Side-chain swaps in a nanobody against a predicted amidophosphoribosyltransferase

The target was a predicted amidophosphoribosyltransferase, or possibly one domain of it: MPPFSPPVARSLPAVPPVLAGWLADAASLLLPVSCAGCGAPDHVVCPACRVELAPRLATVRAAPVPVPVVVALEYGGAVARVLSAVKEHGRTDALRLLAPAMRAALSRTPAGRGPTDVAIVTMPSARAAVRRRGYRPVDLLVQSAGHRVRRPAGLVLIRAIADQAGLSAAERHTNLRGAMRASETLRGRRVLLVDDVLTTGSTLAEGCRAVSERGGIVVGATCLARTAKRKEIEGK

The starting nanobody, numbered sequentially along its chain, was: QVQLVESGGGLVQAGGSLRLSCAASGSTEYGYYMGWYRQAPGKQRELVAAIFRGGFKTYADSVKGRFTLSRDNAKNTVYLQMNSLKPEDTAVYYCNVLTNLEYWGQGTQVTVSS

Computed backbone of the complex, before any changes:
Amino acid sequence: MPPFSPPVARSLPAVPPVLAGWLADAASLLLPVSCAGCGAPDHVVCPACRVELAPRLATVRAAPVPVPVVVALEYGGAVARVLSAVKEHGRTDALRLLAPAMRAALSRTPAGRGPTDVAIVTMPSARAAVRRRGYRPVDLLVQSAGHRVRRPAGLVLIRAIADQAGLSAAERHTNLRGAMRASETLRGRRVLLVDDVLTTGSTLAEGCRAVSERGGIVVGATCLARTAKRKEIEGK
Amino acid sequence: QVQLVESGGGLVQAGGSLRLSCAASGSTEYGYYMGWYRQAPGKQRELVAAIFRGGFKTYADSVKGRFTLSRDNAKNTVYLQMNSLKPEDTAVYYCNVLTNLEYWGQGTQVTVSS
């Protein structure tokens, strides 16, 4: 006899809550999962893609960012595909495969000697993107790495941001200038900024400006990945 | 690698003035910021004032209008002019510099008597 059809996103209307829970669990076991990195069957992230997610920490100076930036991964290949799946296709199940790299990068933060804690402040997402997704990917990434995300948010967007695709580096800088406001609770605090991908650094630079204007002290930044285009500052 | 030399602390009566200086020595470029923190007995170290690479300055609310931060880039030195001093300004004042690493001075005592 063919098996009972697994439940889909729609719940069965008259099903008792206990039974609905069991049916949802069974449907999860029966539905195919594919690798968020390459589509390989029966993996959240397959072994080949997971190799590319292994952290390779570097500390970089990225103009126009006025603080050191710790990065864990090179953006491209499986890293880019997994992160896109999280951000655009709801694959938040793959966050646990990114968490080790984010945790490693966050653990390198200078905590400062003596009595001062560091507040972790995530870069804000556009409101439209949050409405579409139902979550903030950078916040979830930090949480999956074992850190709390501030409530209320340490940084917010205070104006709509034009799509940065197709903009030059100069246009991106102008587009972001003054776009953020830092929370009053950051006054006198030491701040670590966190984002998912370091590209031009314009977003982090605006975050630094906003925090500094509020009287906070940005002591560094952490990104999960960086683009391959950015020149590294060689030693000395 | 970087050494910070603080000077200018001491004992002063309430309403008086002091000028702190912090010279950064060693083979390093000017970093992200230079500034001052302070720590009173039994309290946590707190920001007093900082100047960033771009010239932006920030002050703790408790010192605004009384303290003035300035920088001499040629000497890689930051100065804190402290006017209208109050007993609650009594603390050890630490120079702080952020480059790729964070550096702290050994501290200089400021004591403001009533």

All structures and effects on binding described here were computed, and none was measured.

The first step, Y33W/T58Q, enlarged an aromatic ring in the binder's CDR1 and put a longer polar side chain in CDR2. The starting design, which served as the baseline, could not be placed reliably on the target, so Tyr33 and Thr58 had no known partners. Predicted affinity was lower, and the swaps were dropped. The variant's placement was uncertain too, leaving no contacts to explain the result.

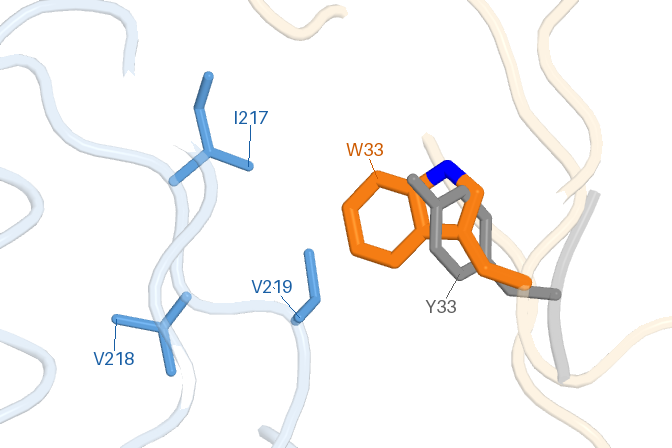
Y33W near target Ile217, Val218 and Val219, with the old binder overlaid on the new pose, the old side chain in gray, the new one in orange and target residues in blue. Dashes in these pictures mark polar contacts in a single prediction; the description keeps to bonds found in a majority of the models.

The second step was Y32W/F56H. Binder Tyr32 in CDR1 became a bulkier tryptophan, and Phe56 in CDR2 became a smaller, more polar histidine. Neither original ring had an established contact. The predicted effect was negative. No dependable binding mode emerged, so it was unclear whether the added bulk, the added polarity or both were responsible.

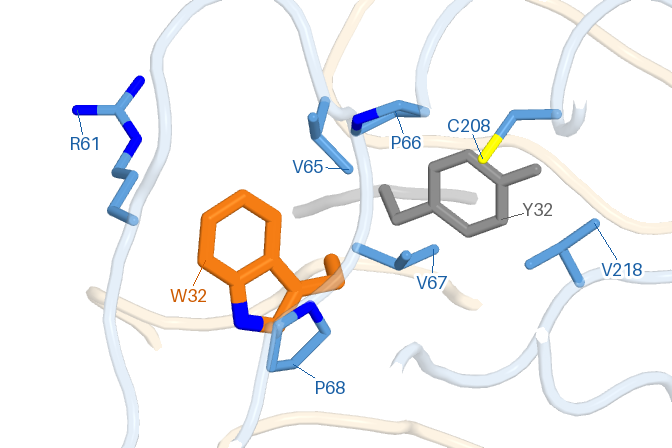
Y32W beside target residues including Arg61, Pro66, Val67 and Pro68.

Next, Y32T/Y33M replaced two adjacent CDR1 tyrosines, whose partners were still unknown, with a short, branched threonine and a flexible methionine. This design had lower predicted affinity than the baseline, and its position on the target was unresolved. Tyrosines offer broad, fairly rigid packing surfaces, and losing two may have been costly, though that inference rested on chemistry alone.

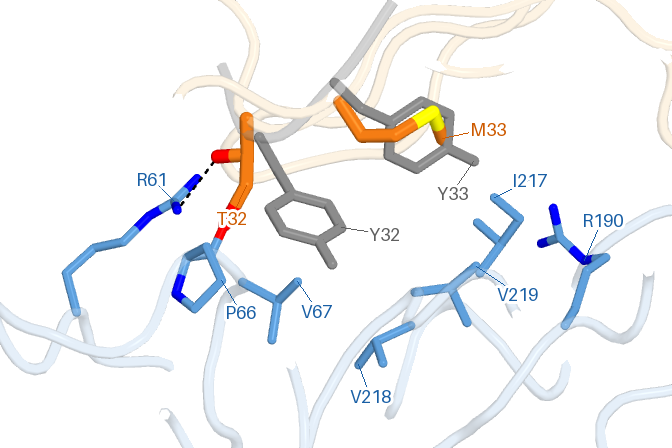
Y32T/Y33M with target Arg61, Pro66, Val67, Arg190 and Ile217 through Val219.

In the fourth step, Y33R/T99S introduced a positive charge in CDR1 and trimmed a methyl group in CDR3. What binder Tyr33 and Thr99 touched in the baseline could not be determined. The pair had a negative predicted effect. Neither Arg33 nor Ser99 could be assigned a trustworthy contact, and the cause remained open.

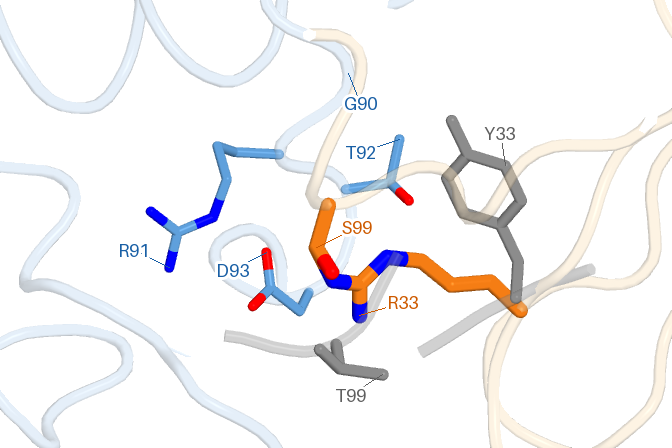
Y33R/T99S near target Gly90, Arg91, Thr92 and Asp93, with the old binder superimposed on the new pose.

The fifth step, G31A/L98F, added a methyl group at binder Gly31 in CDR1 and exchanged Leu98 in CDR3 for an aromatic residue. Neither had a defined partner beforehand. Predicted affinity came out lower. Alanine restricts the backbone more than glycine does, and phenylalanine needs more room than leucine, but the modelled complex was too uncertain to show whether either property mattered.

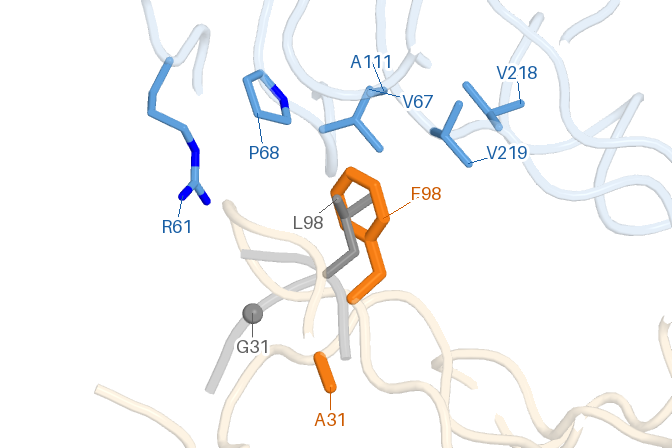
G31A/L98F with target Arg61, Val67, Pro68, Ala111, Val218 and Val219.

F56Y/E102I followed, adding a hydroxyl to binder Phe56 and replacing the acidic Glu102 of CDR3 with a hydrophobic isoleucine. The surroundings of both old residues were unresolved. The predicted effect of this sixth step was negative. The variant also lacked a credible docking position, so the loss of charge could not be tied to any particular interaction.

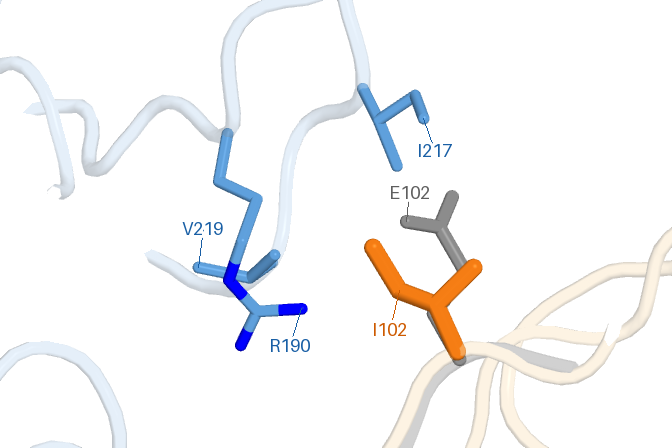
E102I near target Arg190, Ile217 and Val219, with the old binder aligned to the new pose.

The seventh step, Y33Q/N96D, traded the ring of binder Tyr33 for a polar amide and turned Asn96 in CDR3 into an acid of nearly the same shape. There were no reliable baseline contacts for either. The result was lower predicted affinity, for which the unsettled model of the variant offered no structural explanation.

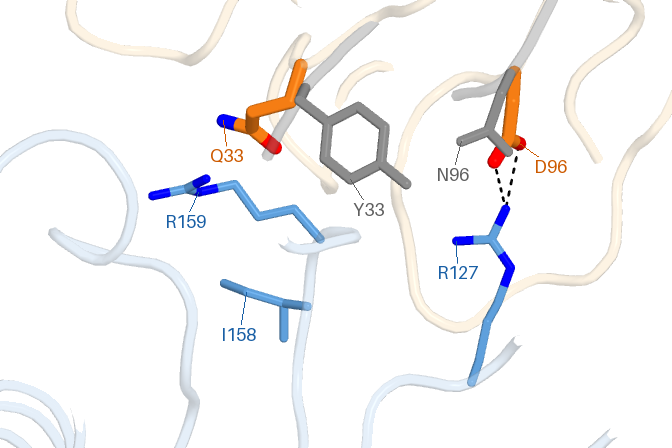
Y33Q/N96D with target Arg127, Ile158 and Arg159, the old binder overlaid on the new pose.

In the eighth step, F56Y/N96R paired the tyrosine at binder position 56 with a long, positively charged side chain at 96. The partners of Phe56 and Asn96 remained unknown. Together the swaps had a negative predicted effect, and no firm contacts appeared. Both charges had now been tried at position 96, but each came with another swap, so this did not establish a need for a neutral residue.

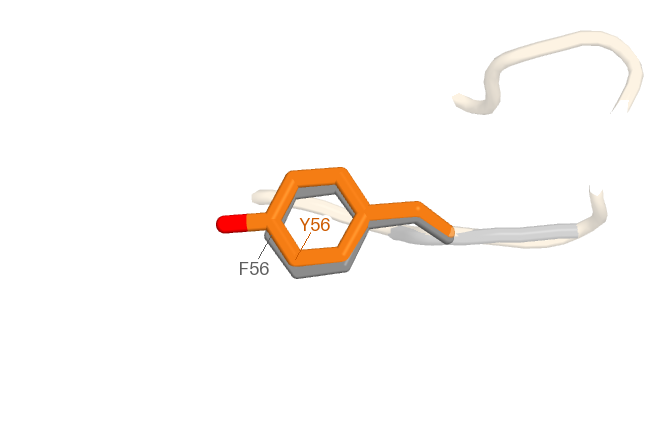
F56Y with the old binder superimposed on the new pose and no target residue close enough to draw.

The ninth step, N96R/L98A, stayed within CDR3, combining that arginine with a much shorter side chain at position 98. Binder Asn96 and Leu98 had no assignable contacts. Relative to the baseline, predicted affinity was lower. Removing leucine's hydrophobic surface might have contributed, but the variant's orientation was doubtful and the two swaps could not be separated.

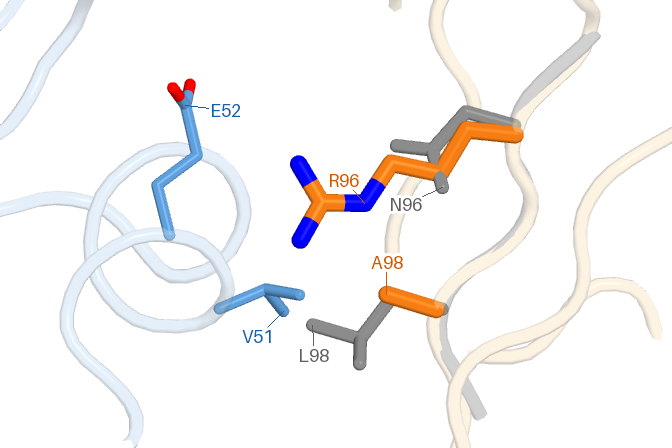
N96R/L98A near target Val51 and Glu52, with the old binder aligned to the new pose.

The tenth step, Y32I/N100L, placed branched hydrophobic side chains at binder Tyr32 in CDR1 and Asn100 in CDR3, neither of which had a known partner. The predicted effect was negative, leaving the starting design as the baseline. The new aliphatic groups found no well-defined site on the target, so contacts could not account for the outcome.

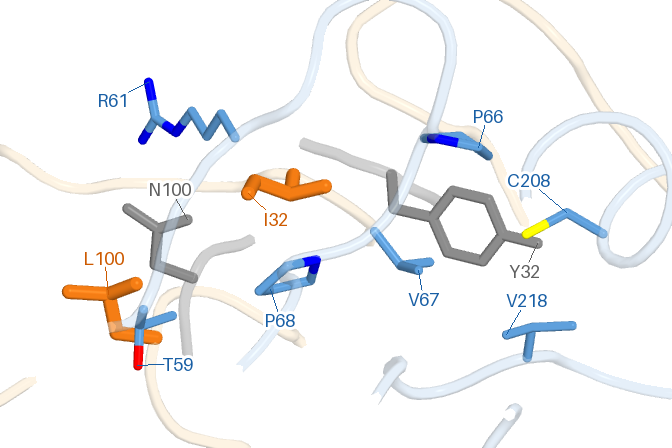
Y32I/N100L among target residues including Thr59, Arg61, Pro66, Val67 and Pro68.

The eleventh step, F52Y/F56T, changed two phenylalanines in CDR2, both without established contacts. Binder position 52 kept its ring and gained a hydroxyl, while position 56 became small and polar. Predicted affinity was much higher, and both swaps were carried into a new baseline.

The nanobody now adopted a well-defined pose. Its Tyr52 lay against target Pro66, Val67 and Ile217 and formed a hydrogen bond to the backbone of target Val218. Binder Thr56 only grazed the target's Ser212, in a helix. Tyrosine plausibly suited this site because its ring could cover nonpolar loop residues while its hydroxyl could engage a backbone group, which a phenylalanine side chain cannot do. Removing the ring at position 56 may also have helped, since neither swap was tested alone.

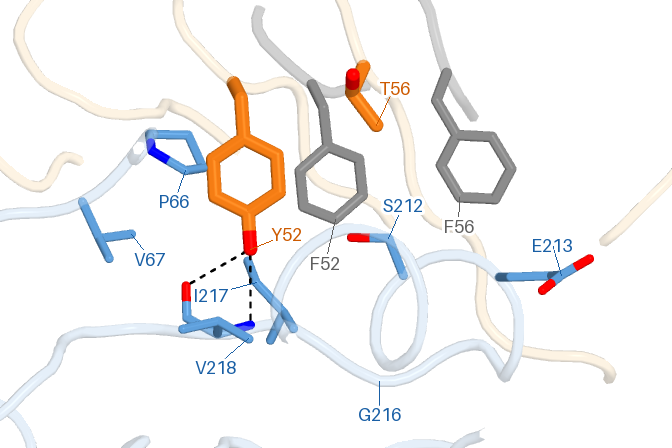
F52Y/F56T with target residues including Pro66, Val67, Ser212, Ile217 and Val218.

The twelfth step applied Y32A/Y52G to this baseline. Binder Tyr32 had rested against target Arg61, Pro66, Val67 and Pro68, while Tyr52 spanned the gap between that loop and the one carrying Ile217 and Val218. The predicted effect was strongly negative, and the swaps were discarded. With only a methyl group at 32 and no side chain at 52, the binder could no longer be placed reliably. The likely cause was the loss of aromatic packing and the hydrogen bond, though each position's share was unknown.

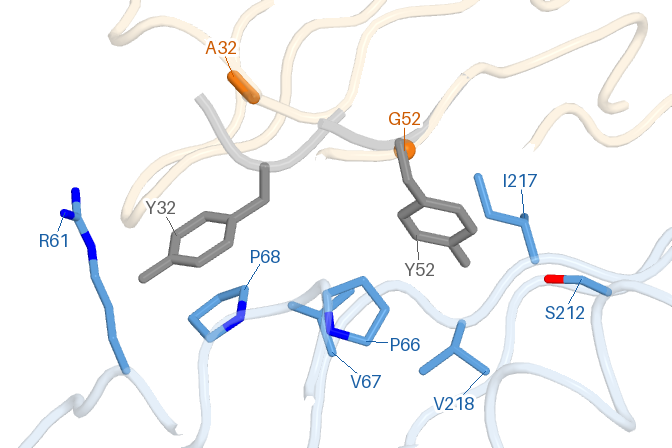
Y32A/Y52G overlaid on the baseline pose, with target residues including Arg61, Pro66, Pro68, Ile217 and Val218.

The thirteenth step was Y32E/Y33P. In the baseline, binder Tyr32 covered target Arg61 and the Pro66 to Pro68 stretch, and its neighbor Tyr33 leaned on target Ile217 and Val219. Predicted affinity was far lower, and the defined pose disappeared. Although glutamate could in principle pair with target Arg61, the rest of that patch was nonpolar and probably favored a ring. Proline at 33 removed another ring and may also have distorted the CDR1 backbone.

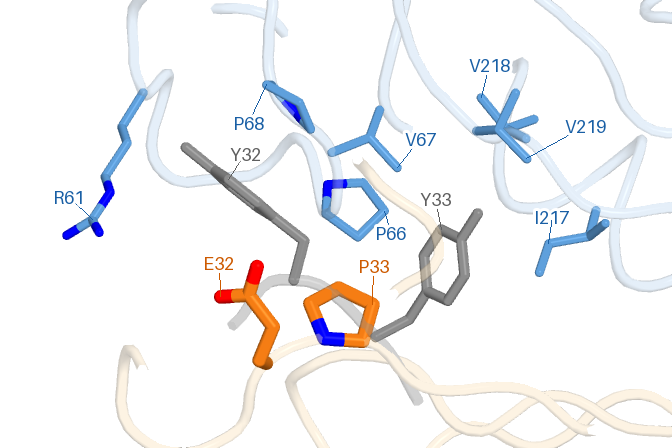
Y32E/Y33P superimposed on the baseline pose, beside target Arg61, Pro66 through Pro68 and Ile217 through Val219.

In the fourteenth step, Y32N/E102D put a small amide in place of the binder tyrosine on the target's proline-rich loop and shortened a CDR3 acid by one methylene. Binder Glu102 had touched target Ala111, in a helix, and formed a salt bridge with target Arg190, on a strand. The pair had a large negative predicted effect, so the baseline stood. No dependable contacts remained to inspect. Aspartate kept the charge but may have lacked the reach for the salt bridge, and the missing ring at 32 could equally have explained the decline.

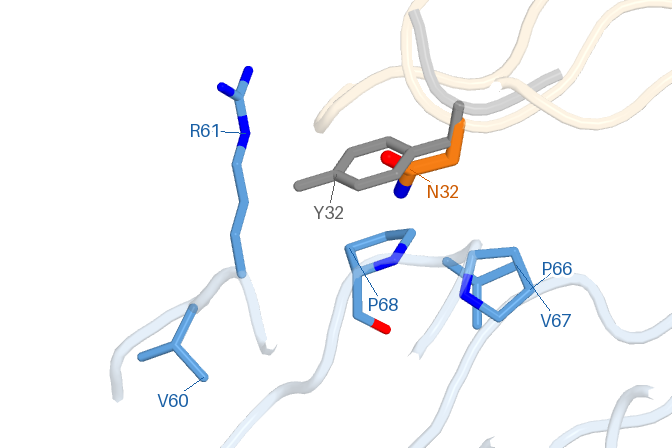
Y32N aligned to the baseline pose, with target Val60, Arg61, Pro66, Val67 and Pro68.

The fifteenth step, E29D/G31L, shortened an acid in CDR1 and replaced a nearby glycine with leucine. Neither Glu29 nor Gly31 of the binder had touched the target consistently. Predicted affinity was much higher, and both swaps were kept.

Asp29 and Leu31 made no persistent target contacts either, so direct interactions did not explain the gain. Elsewhere, binder Asn100 came to rest against target Thr59, and binder Arg53 was no longer close to the like-charged target Arg61. Binder Tyr52 lost its contact with target Val67, and binder Thr58 lost a hydrogen bond to the backbone of target Gly216. The swaps may have reshaped or stiffened CDR1 and shifted the fit enough to ease charge repulsion, but neither could be credited individually.

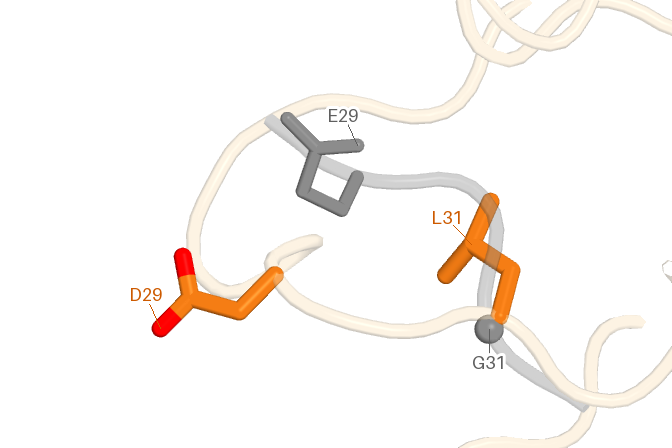
E29D/G31L, with no target residue near enough to be drawn.

The best design overall was E29D/G31L/F52Y/F56T, with a confidently modelled interface and much higher predicted affinity than the start: QVQLVESGGGLVQAGGSLRLSCAASGSTDYLYYMGWYRQAPGKQRELVAAIYRGGTKTYADSVKGRFTLSRDNAKNTVYLQMNSLKPEDTAVYYCNVLTNLEYWGQGTQVTVSS

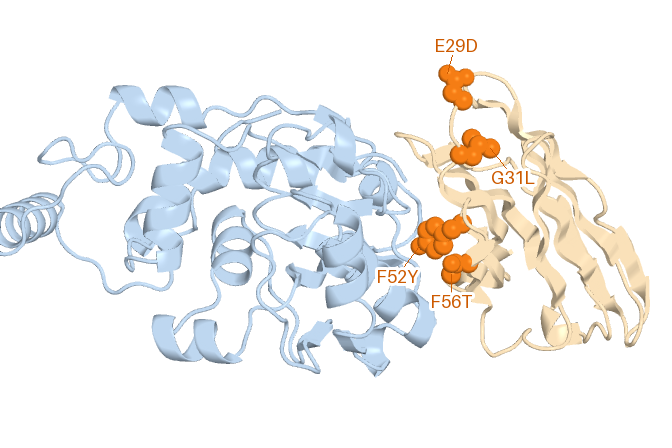
The whole final complex, with the target in pale blue, the binder in pale orange and the side chains changed by E29D/G31L/F52Y/F56T as orange spheres.

Taken together, the predictions favored a binder that laid aromatic rings across the target's nonpolar loops at Pro66 to Pro68 and Ile217 to Val219. Binder Tyr32 covered the first along with target Arg61, Tyr33 covered the second, and Tyr52 touched both while hydrogen bonding to the backbone of target Val218. Binder Leu98 added aliphatic packing against target Pro68 and Val219. Around this core, binder Tyr30, Thr58 and Asn100 met target Arg61, Gly215 and Thr59, respectively.

The favored design also supplied partners for target arginines. Binder Glu102 formed a salt bridge with Arg190, to which framework Tyr37 made a hydrogen bond, and framework Asp61 paired with Arg187, although binder Lys64 left a like charge nearby. The framework contributed packing as well, with Leu47 on target Ile217, Arg45 on target Pro115 and Thr116, and Trp104 on Pro115. No step tested these framework positions.

For this target, then, the predictions favored tyrosines at binder positions 32, 33 and 52, leucine at 98 and glutamate at 102, together with a small polar threonine at 56 and the Asp29/Leu31 pair outside the direct contacts. They disfavored designs that exchanged the central tyrosines for small, charged or aliphatic residues or for the larger tryptophan, resized Leu98, or shortened or removed the acid at 102. Because every swap was made as part of a pair, these preferences were better supported for the combinations than for any single residue.